# Tuning a minibinder against a bacterial response regulator

The target was a response regulator from Alphaproteobacteria.

Target sequence: MSCDKTILLVEDEPLIMMDLEFAAQDRGCGVLCAIDVATALRHLDGDTPVDVAVLDVTLKNEETCLPVAEELDRRGIPYILHSGDLNRTDETVQRLGRQHIQKPSDSRKVIAAALSSLERQPADAD

Starting binder sequence: SRIARAAAEIEELLRMLEIDKEWLKGIHAKLTSRRAAQLIRAGASAEETMREVEELAREYIRKVAGLEARYYKAIREVIERALQ

Backbone model:
């Protein structure tokens, strides 16, 4: 059974990306994968609507998720943050103010959190 | 003291490294078993299945090595600050 939702996964590490992808597929969701900002932005400009995103805060060395987060905000697409490298992510996480799941974390929990952000309705606020 | 602070920082970095390595170990085991099962169910040969298992092993080894390198770079920075 598919959930008809498409999750944008922005993660540059292949093993972590595959684990997240499997977790999303196990929920019946479509997945768009991006290893860098440019690919993520191309997916957002593509024909497949993105419903929610999971953003690794720090990509290769010095690239951050900020440009993707700004574009998601402009489009009104919810997202959660996923970080766990040595780099201090406090400034970026605090600036964005979104749900943050620190690595290490179970990819199933990450995907569930992303999907819950879509369901942020008055009836879901219990 | 400056030296005691540096020692504590190094210990914390090594503890974080071990936590991250254990997490990657779990991911690798899960992905390897799942990918092998998928290939077997699809009728892949033992050779084809082992090729995938070995590729996942190489990716795991590469990731652990990269993770260790980043942590030891951070440790180097702690040591350099303590010597200033």
């Amino acid at each position: 059974m598919s959930c008809d939702k498409t999750i944008l996964l922005v993660e540059d590490e292949p093993l972590i990306m595959m684990d997240l992808e499997f977790a999303a597929q196990d929920r019946g969701c479509g997945v768009l994968c991006a290893i860098d900002v440019a690919t993520a932005l191309r997916h957002l400009d593509g024909d497949t609507p993105v419903d929610v995103a999971v953003l690794d805060v720090t990509l290769k060395n010095e690239e951050t998720c900020l440009p993707v987060a700004e574009e998601l905000d402009r489009r009104g697409i919810p997202y959660i943050l996923h970080s766990g490298d040595l780099n201090r992510t406090d400034e970026t996480v605090q600036r964005l103010g979104r749900q943050h799941i620190q690595k290490p974390s179970d990819s199933r929990k990450v995907i569930a959190a992303a999907l819950s952000s879509l369901e942020r309705q008055p009836a879901d606020a219990d | 003291s400056r030296i005691a602070r540096a020692a504590a920082e190094i210990e914390e970095l090594l503890r974080m490294l071990e936590i991250d390595k254990e997490w990657l170990k779990g991911i690798h085991a899960k992905l390897t078993s799942r990918r092998a099962a998928q290939l077997i169910r699809a009728g892949a040969s033992a050779e084809e299945t082992m090729r995938e298992v070995e590729e996942l092993a190489r990716e795991y080894i590469r990731k652990v090595a990269g993770l260790e390198a980043r942590y030891y770079k951070a440790i180097r920075e702690v040591i350099e600050r303590a010597l200033q």

All structures and changes in binding described here were predicted by computer, and none was measured in the lab.

## Along the binder's two helices

The first mutant, L31F in the binder's first helix, was predicted to bind more weakly than the starting sequence. Neither version could be placed reliably on the target, so no contacts explained the cost of trading leucine for a larger aromatic ring.

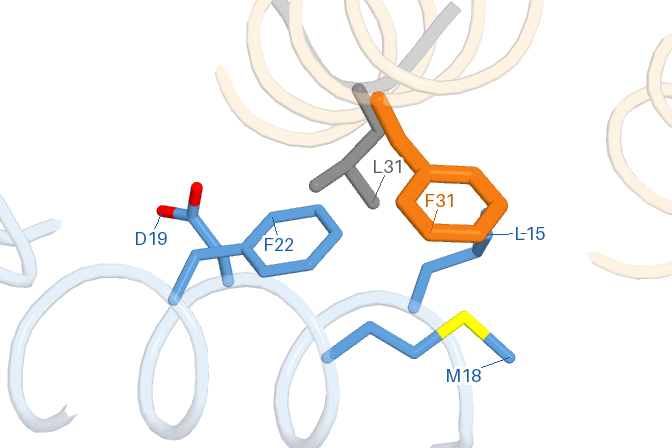
L31F is shown with the old side chain in gray, the new one in orange, and target residues L15, M18, D19 and F22 in blue. Throughout, dashed lines are the polar contacts of just the one model drawn; only those that persist from model to model count as bonds in the text.

Q38R, farther along the same helix, was computed to be unfavorable. It replaced a neutral amide with a longer, positively charged side chain, but the binder's placement remained too uncertain to suggest a cause. The starting binder stayed as the parent sequence.

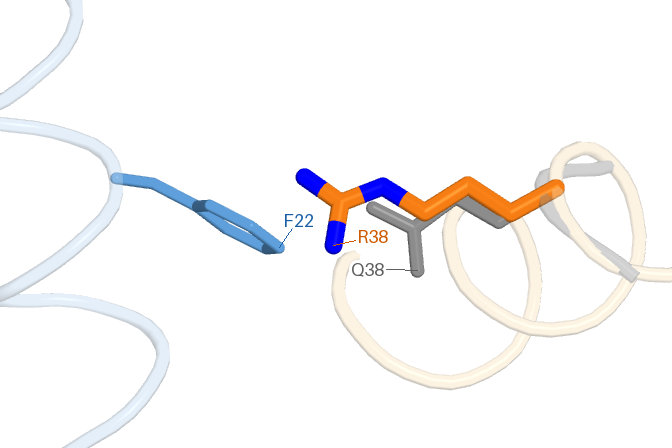
Q38R is shown near target F22, with the old binder laid onto the new pose.

K63E, in the second helix, was predicted to bind far more tightly and became the parent sequence. Where the lysine version had no dependable placement, the glutamate lay against target E13, P14 and L15 and hydrogen-bonded to the backbone of L15. Charge pairing did not explain this, since target E13 is also negative. More likely, the carboxylate suited the start of the target helix, where exposed backbone NH groups can donate hydrogen bonds that a lysine side chain cannot accept.

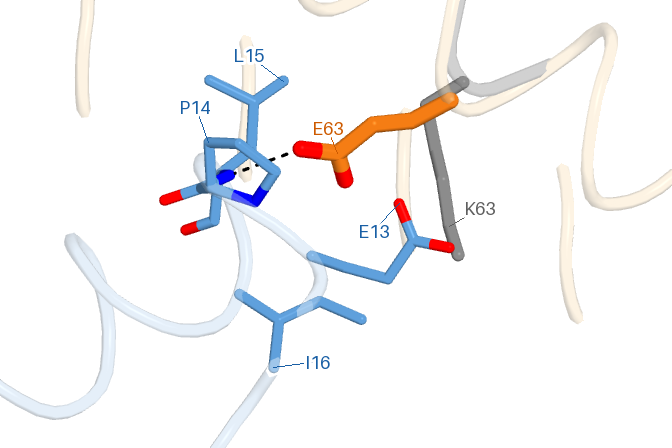
K63E is shown with target E13, P14, L15 and I16.

## Aromatic side chains facing target P104 and L86

W23T, in the first helix, was computed to be strongly unfavorable. The tryptophan had rested against target I16, K103 and P104 and hydrogen-bonded to the backbone of S105. Threonine reached only P104 and S105, and binder L24 also lost target I16. New contacts from binder D20 to target P104 and from binder R70 to the backbone of target G84 apparently could not make up for the missing ring.

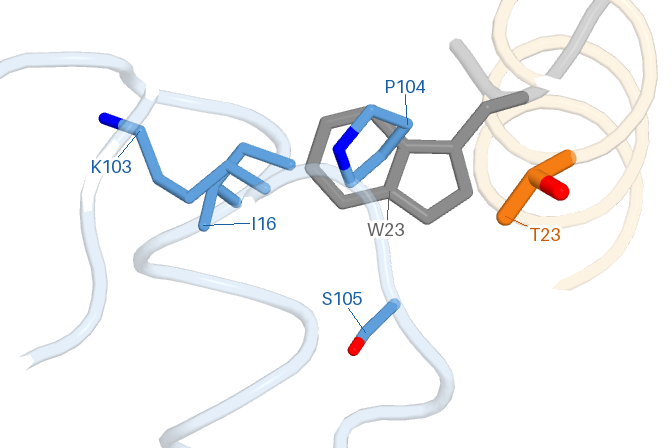
W23T is shown with target I16, K103, P104 and S105.

Y71M, in the second helix, weakened predicted binding. The tyrosine had packed against L86 in a target loop, whereas methionine only grazed it. A broad, rigid ring probably covered this leucine better than a flexible chain could.

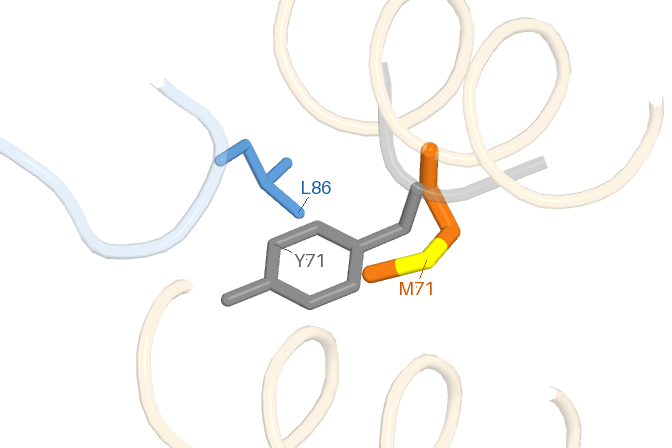
Y71M is shown beside target L86.

## The periphery and the helical face around target F22

T49I, also in the second helix, left predicted binding about the same. Neither threonine nor isoleucine kept up any contact with the target, so the extra hydrophobic surface presumably had nothing there to cover. The mutation was not carried forward.

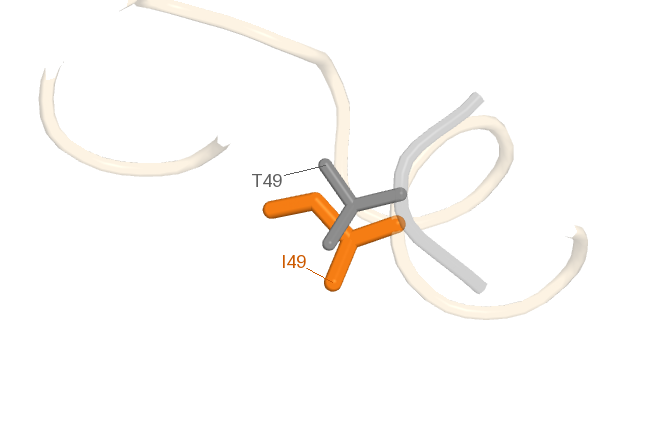
T49I is shown with no target residue close enough to be drawn.

L31V was computed to be favorable and joined K63E in the parent sequence. Leucine had touched L15, M18, D19 and F22 on the target helix, and valine kept all but L15. The shorter side chain may have let the helices settle together more comfortably, a reading consistent with the earlier setback from phenylalanine. Touching more residues does not necessarily mean fitting better.

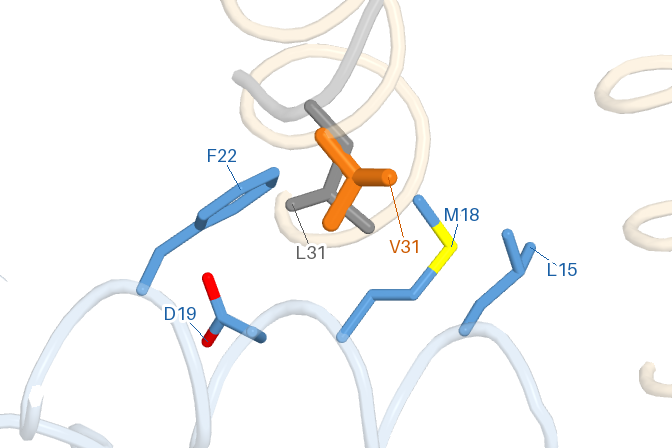
L31V is shown with target L15, M18, D19 and F22.

## The middle of the first helix

With D20Y, predicted binding was essentially unchanged, and the parent sequence kept its aspartate. That residue had sat near the like charge of target D85, while tyrosine leaned on target K103 instead. Exchanging a possible repulsion for packing looked helpful on paper, but the contacts did not reveal why it brought no gain.

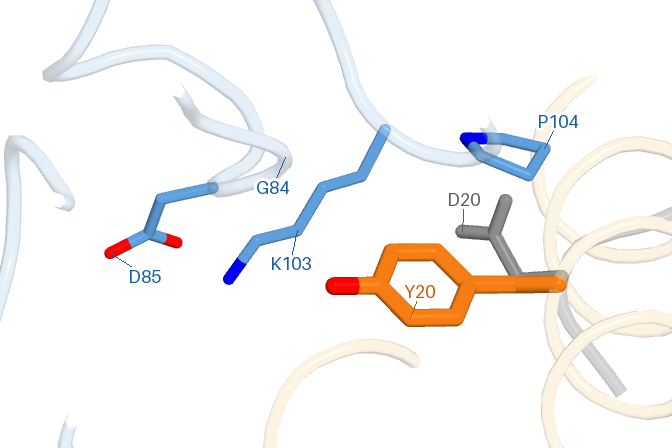
D20Y is shown with target G84, D85, K103 and P104.

The W23L mutant was predicted to bind more weakly. Leucine contacted target P104 and S105 but lacked tryptophan's reach to I16 and K103 and its backbone hydrogen bond. Other contacts shifted too: binder D20 met target P104, and target L15 gained binder V31 while losing binder E59. Hydrophobic character alone seemed insufficient at position 23.

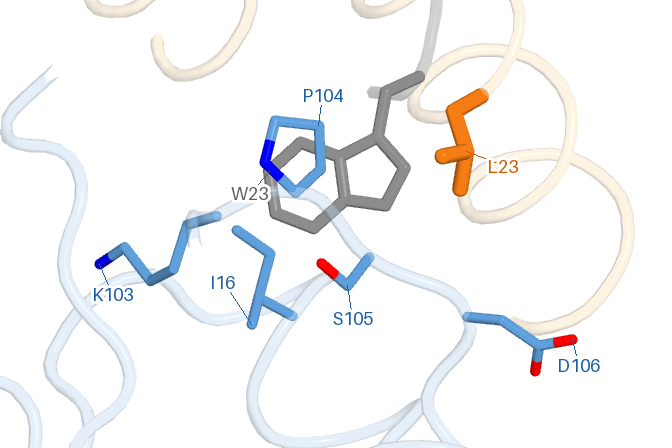
W23L is shown with target I16, K103, P104, S105 and D106.

For I27H, the computed effect was highly unfavorable. Isoleucine had packed against target L15 and D19, and with histidine the binder could no longer be positioned with confidence. A flat, polar ring was probably a poor substitute for a branched hydrocarbon next to the target's leucine, although there were no reliable new contacts to confirm this.

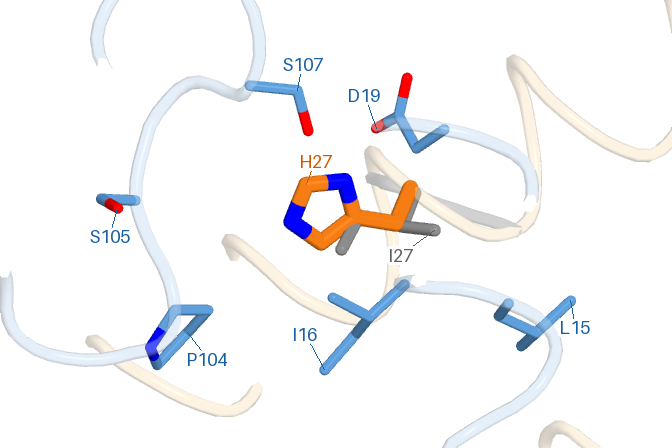
I27H is shown with target L15, I16, D19, P104, S105 and S107.

W23F was computed to be unfavorable. Like threonine and leucine, phenylalanine touched target P104 and S105 while giving up I16, K103 and the hydrogen bond to the S105 backbone. Together these mutants suggested that the site needed more than an aromatic or greasy group. Tryptophan offered both a wide double ring and an NH donor, and the mutations did not separate those two contributions.

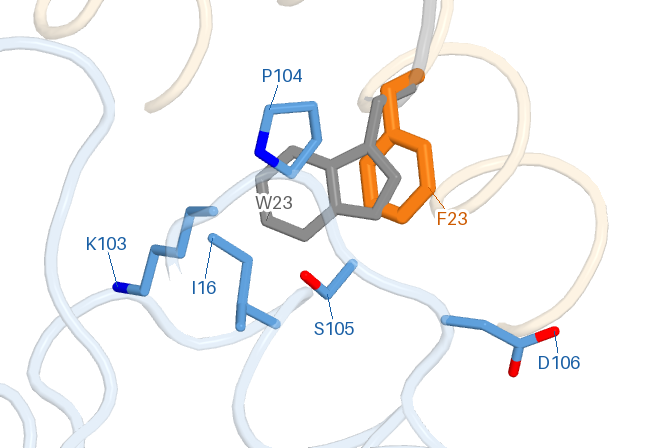
W23F is shown with target I16, K103, P104, S105 and D106.

I27L gave weaker predicted binding than the parent sequence. Leucine retained the contact with target D19 but switched from target L15 to I16, and binder H28 and E59 lost their hold on L15 as well. Leucine and isoleucine are the same size, so the position of the branch probably mattered for the packing around target L15.

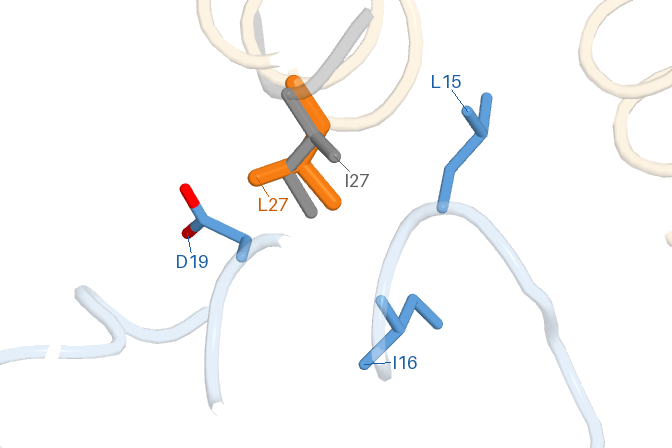
I27L is shown with target L15, I16 and D19.

## Around target D85 and D19

D20S was computed to be roughly neutral and was not kept. Serine removed the negative charge near target D85 and only brushed D85 and P104. Taken with D20Y, this suggested that repulsion between the two aspartates cost little.

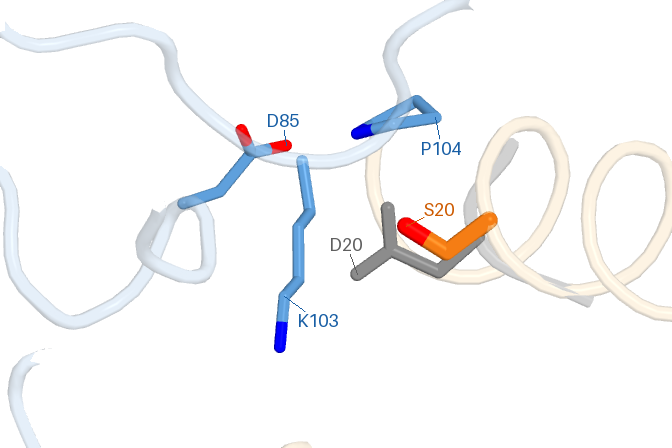
D20S is shown with target D85, K103 and P104.

K30M, in the first helix, made little difference to predicted binding, so the lysine stayed. Its salt bridge to target D19 gave way to methionine packing against target D19 and F22. The new packing may have roughly repaid the lost charge pair, as can happen where acidic and aromatic side chains lie side by side.

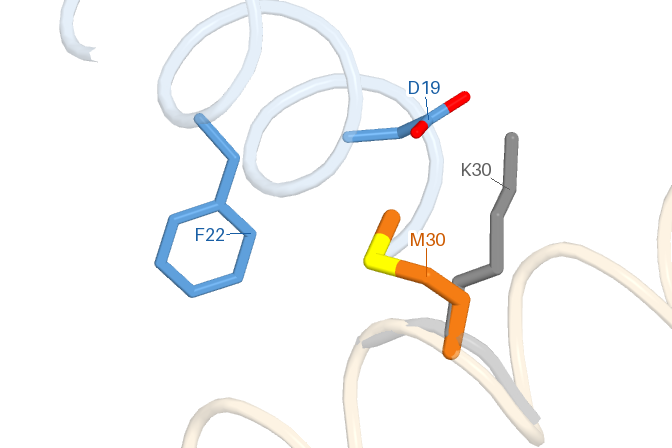
K30M is shown with target D19 and F22.

The I19V mutant, altered earlier in that helix, was predicted to bind about as tightly as the parent sequence and was set aside. Both isoleucine and valine made only glancing contact with target P104, so trimming a carbon presumably sacrificed little. Binder D20 no longer lay close to target D85, again without evident benefit.

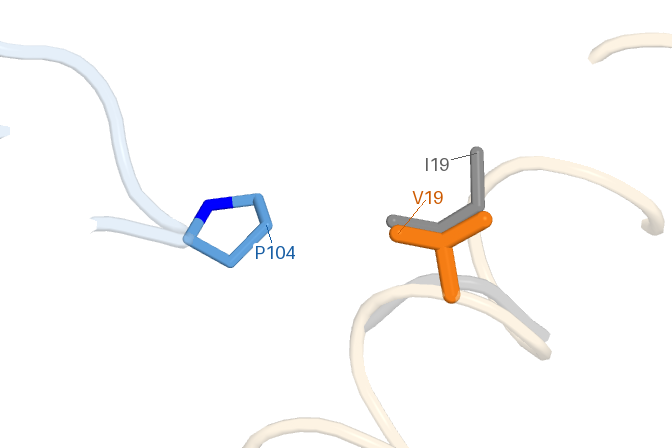
I19V is shown beside target P104.

I19R was predicted to bind more tightly and was added to the parent sequence. Where isoleucine had hardly reached target P104, arginine packed against it and formed a salt bridge with target D85. The close approach of binder D20 to D85 also disappeared, but that had happened with valine to no effect. Arginine's reach and positive charge were therefore the likelier explanation.

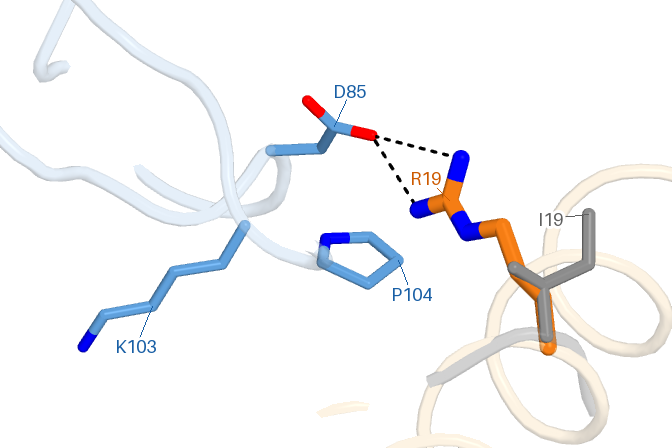
I19R is shown with target D85, K103 and P104.

M16R, about one helical turn away, had no appreciable effect on computed binding and was not adopted. Methionine had rested against target D85, and arginine formed a salt bridge with it. With binder R19 already paired to that aspartate, another positive charge may have had little to add.

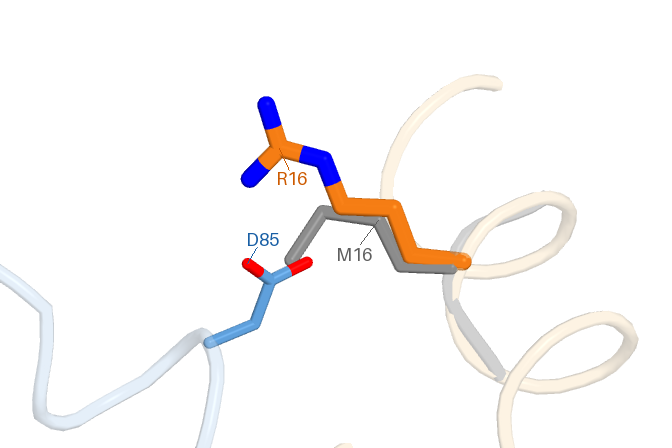
M16R is shown beside target D85.

## The interface as a whole

The best design carried I19R, L31V and K63E. It was predicted to bind far more tightly than the starting sequence, with a confidently modelled interface.

Final binder sequence: SRIARAAAEIEELLRMLERDKEWLKGIHAKVTSRRAAQLIRAGASAEETMREVEELAREYIREVAGLEARYYKAIREVIERALQ

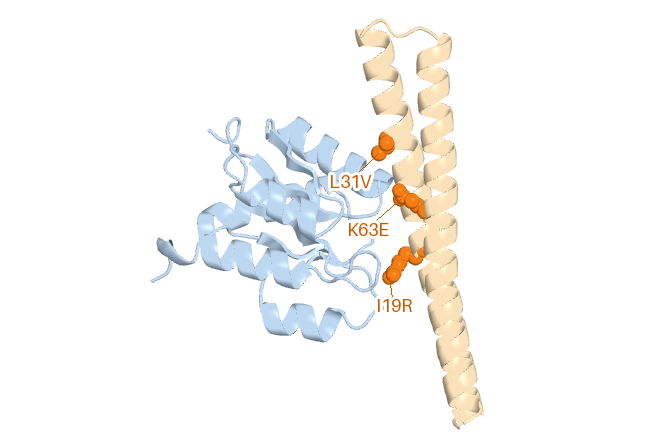
The final complex is shown with the target in pale blue, the binder in pale orange, and the side chains changed by I19R, L31V and K63E as orange spheres.

The predictions favored a binder that covered the target helix from L15 to F22 while gripping the neighboring loops. Against the helix, they preferred compact, branched hydrophobic side chains, isoleucine at binder position 27 and valine at 31, along with a glutamate at 63 to hydrogen-bond to the backbone of target L15. At the loops, they preferred tryptophan at 23, spanning from target I16 to K103, P104 and the S105 backbone. Tyrosine at 71 covered target L86, and arginine at 19 paired with target D85.

The changes to avoid, by the same predictions, were smaller side chains at binder position 23, histidine or leucine at 27, extra bulk at 31, lysine at 63 and methionine at 71. Arginine at 38 was also disfavored, though it was tried only while the binder's placement was uncertain. Binder positions 16, 20, 30 and 49 tolerated the mutations tested, with no predicted gain.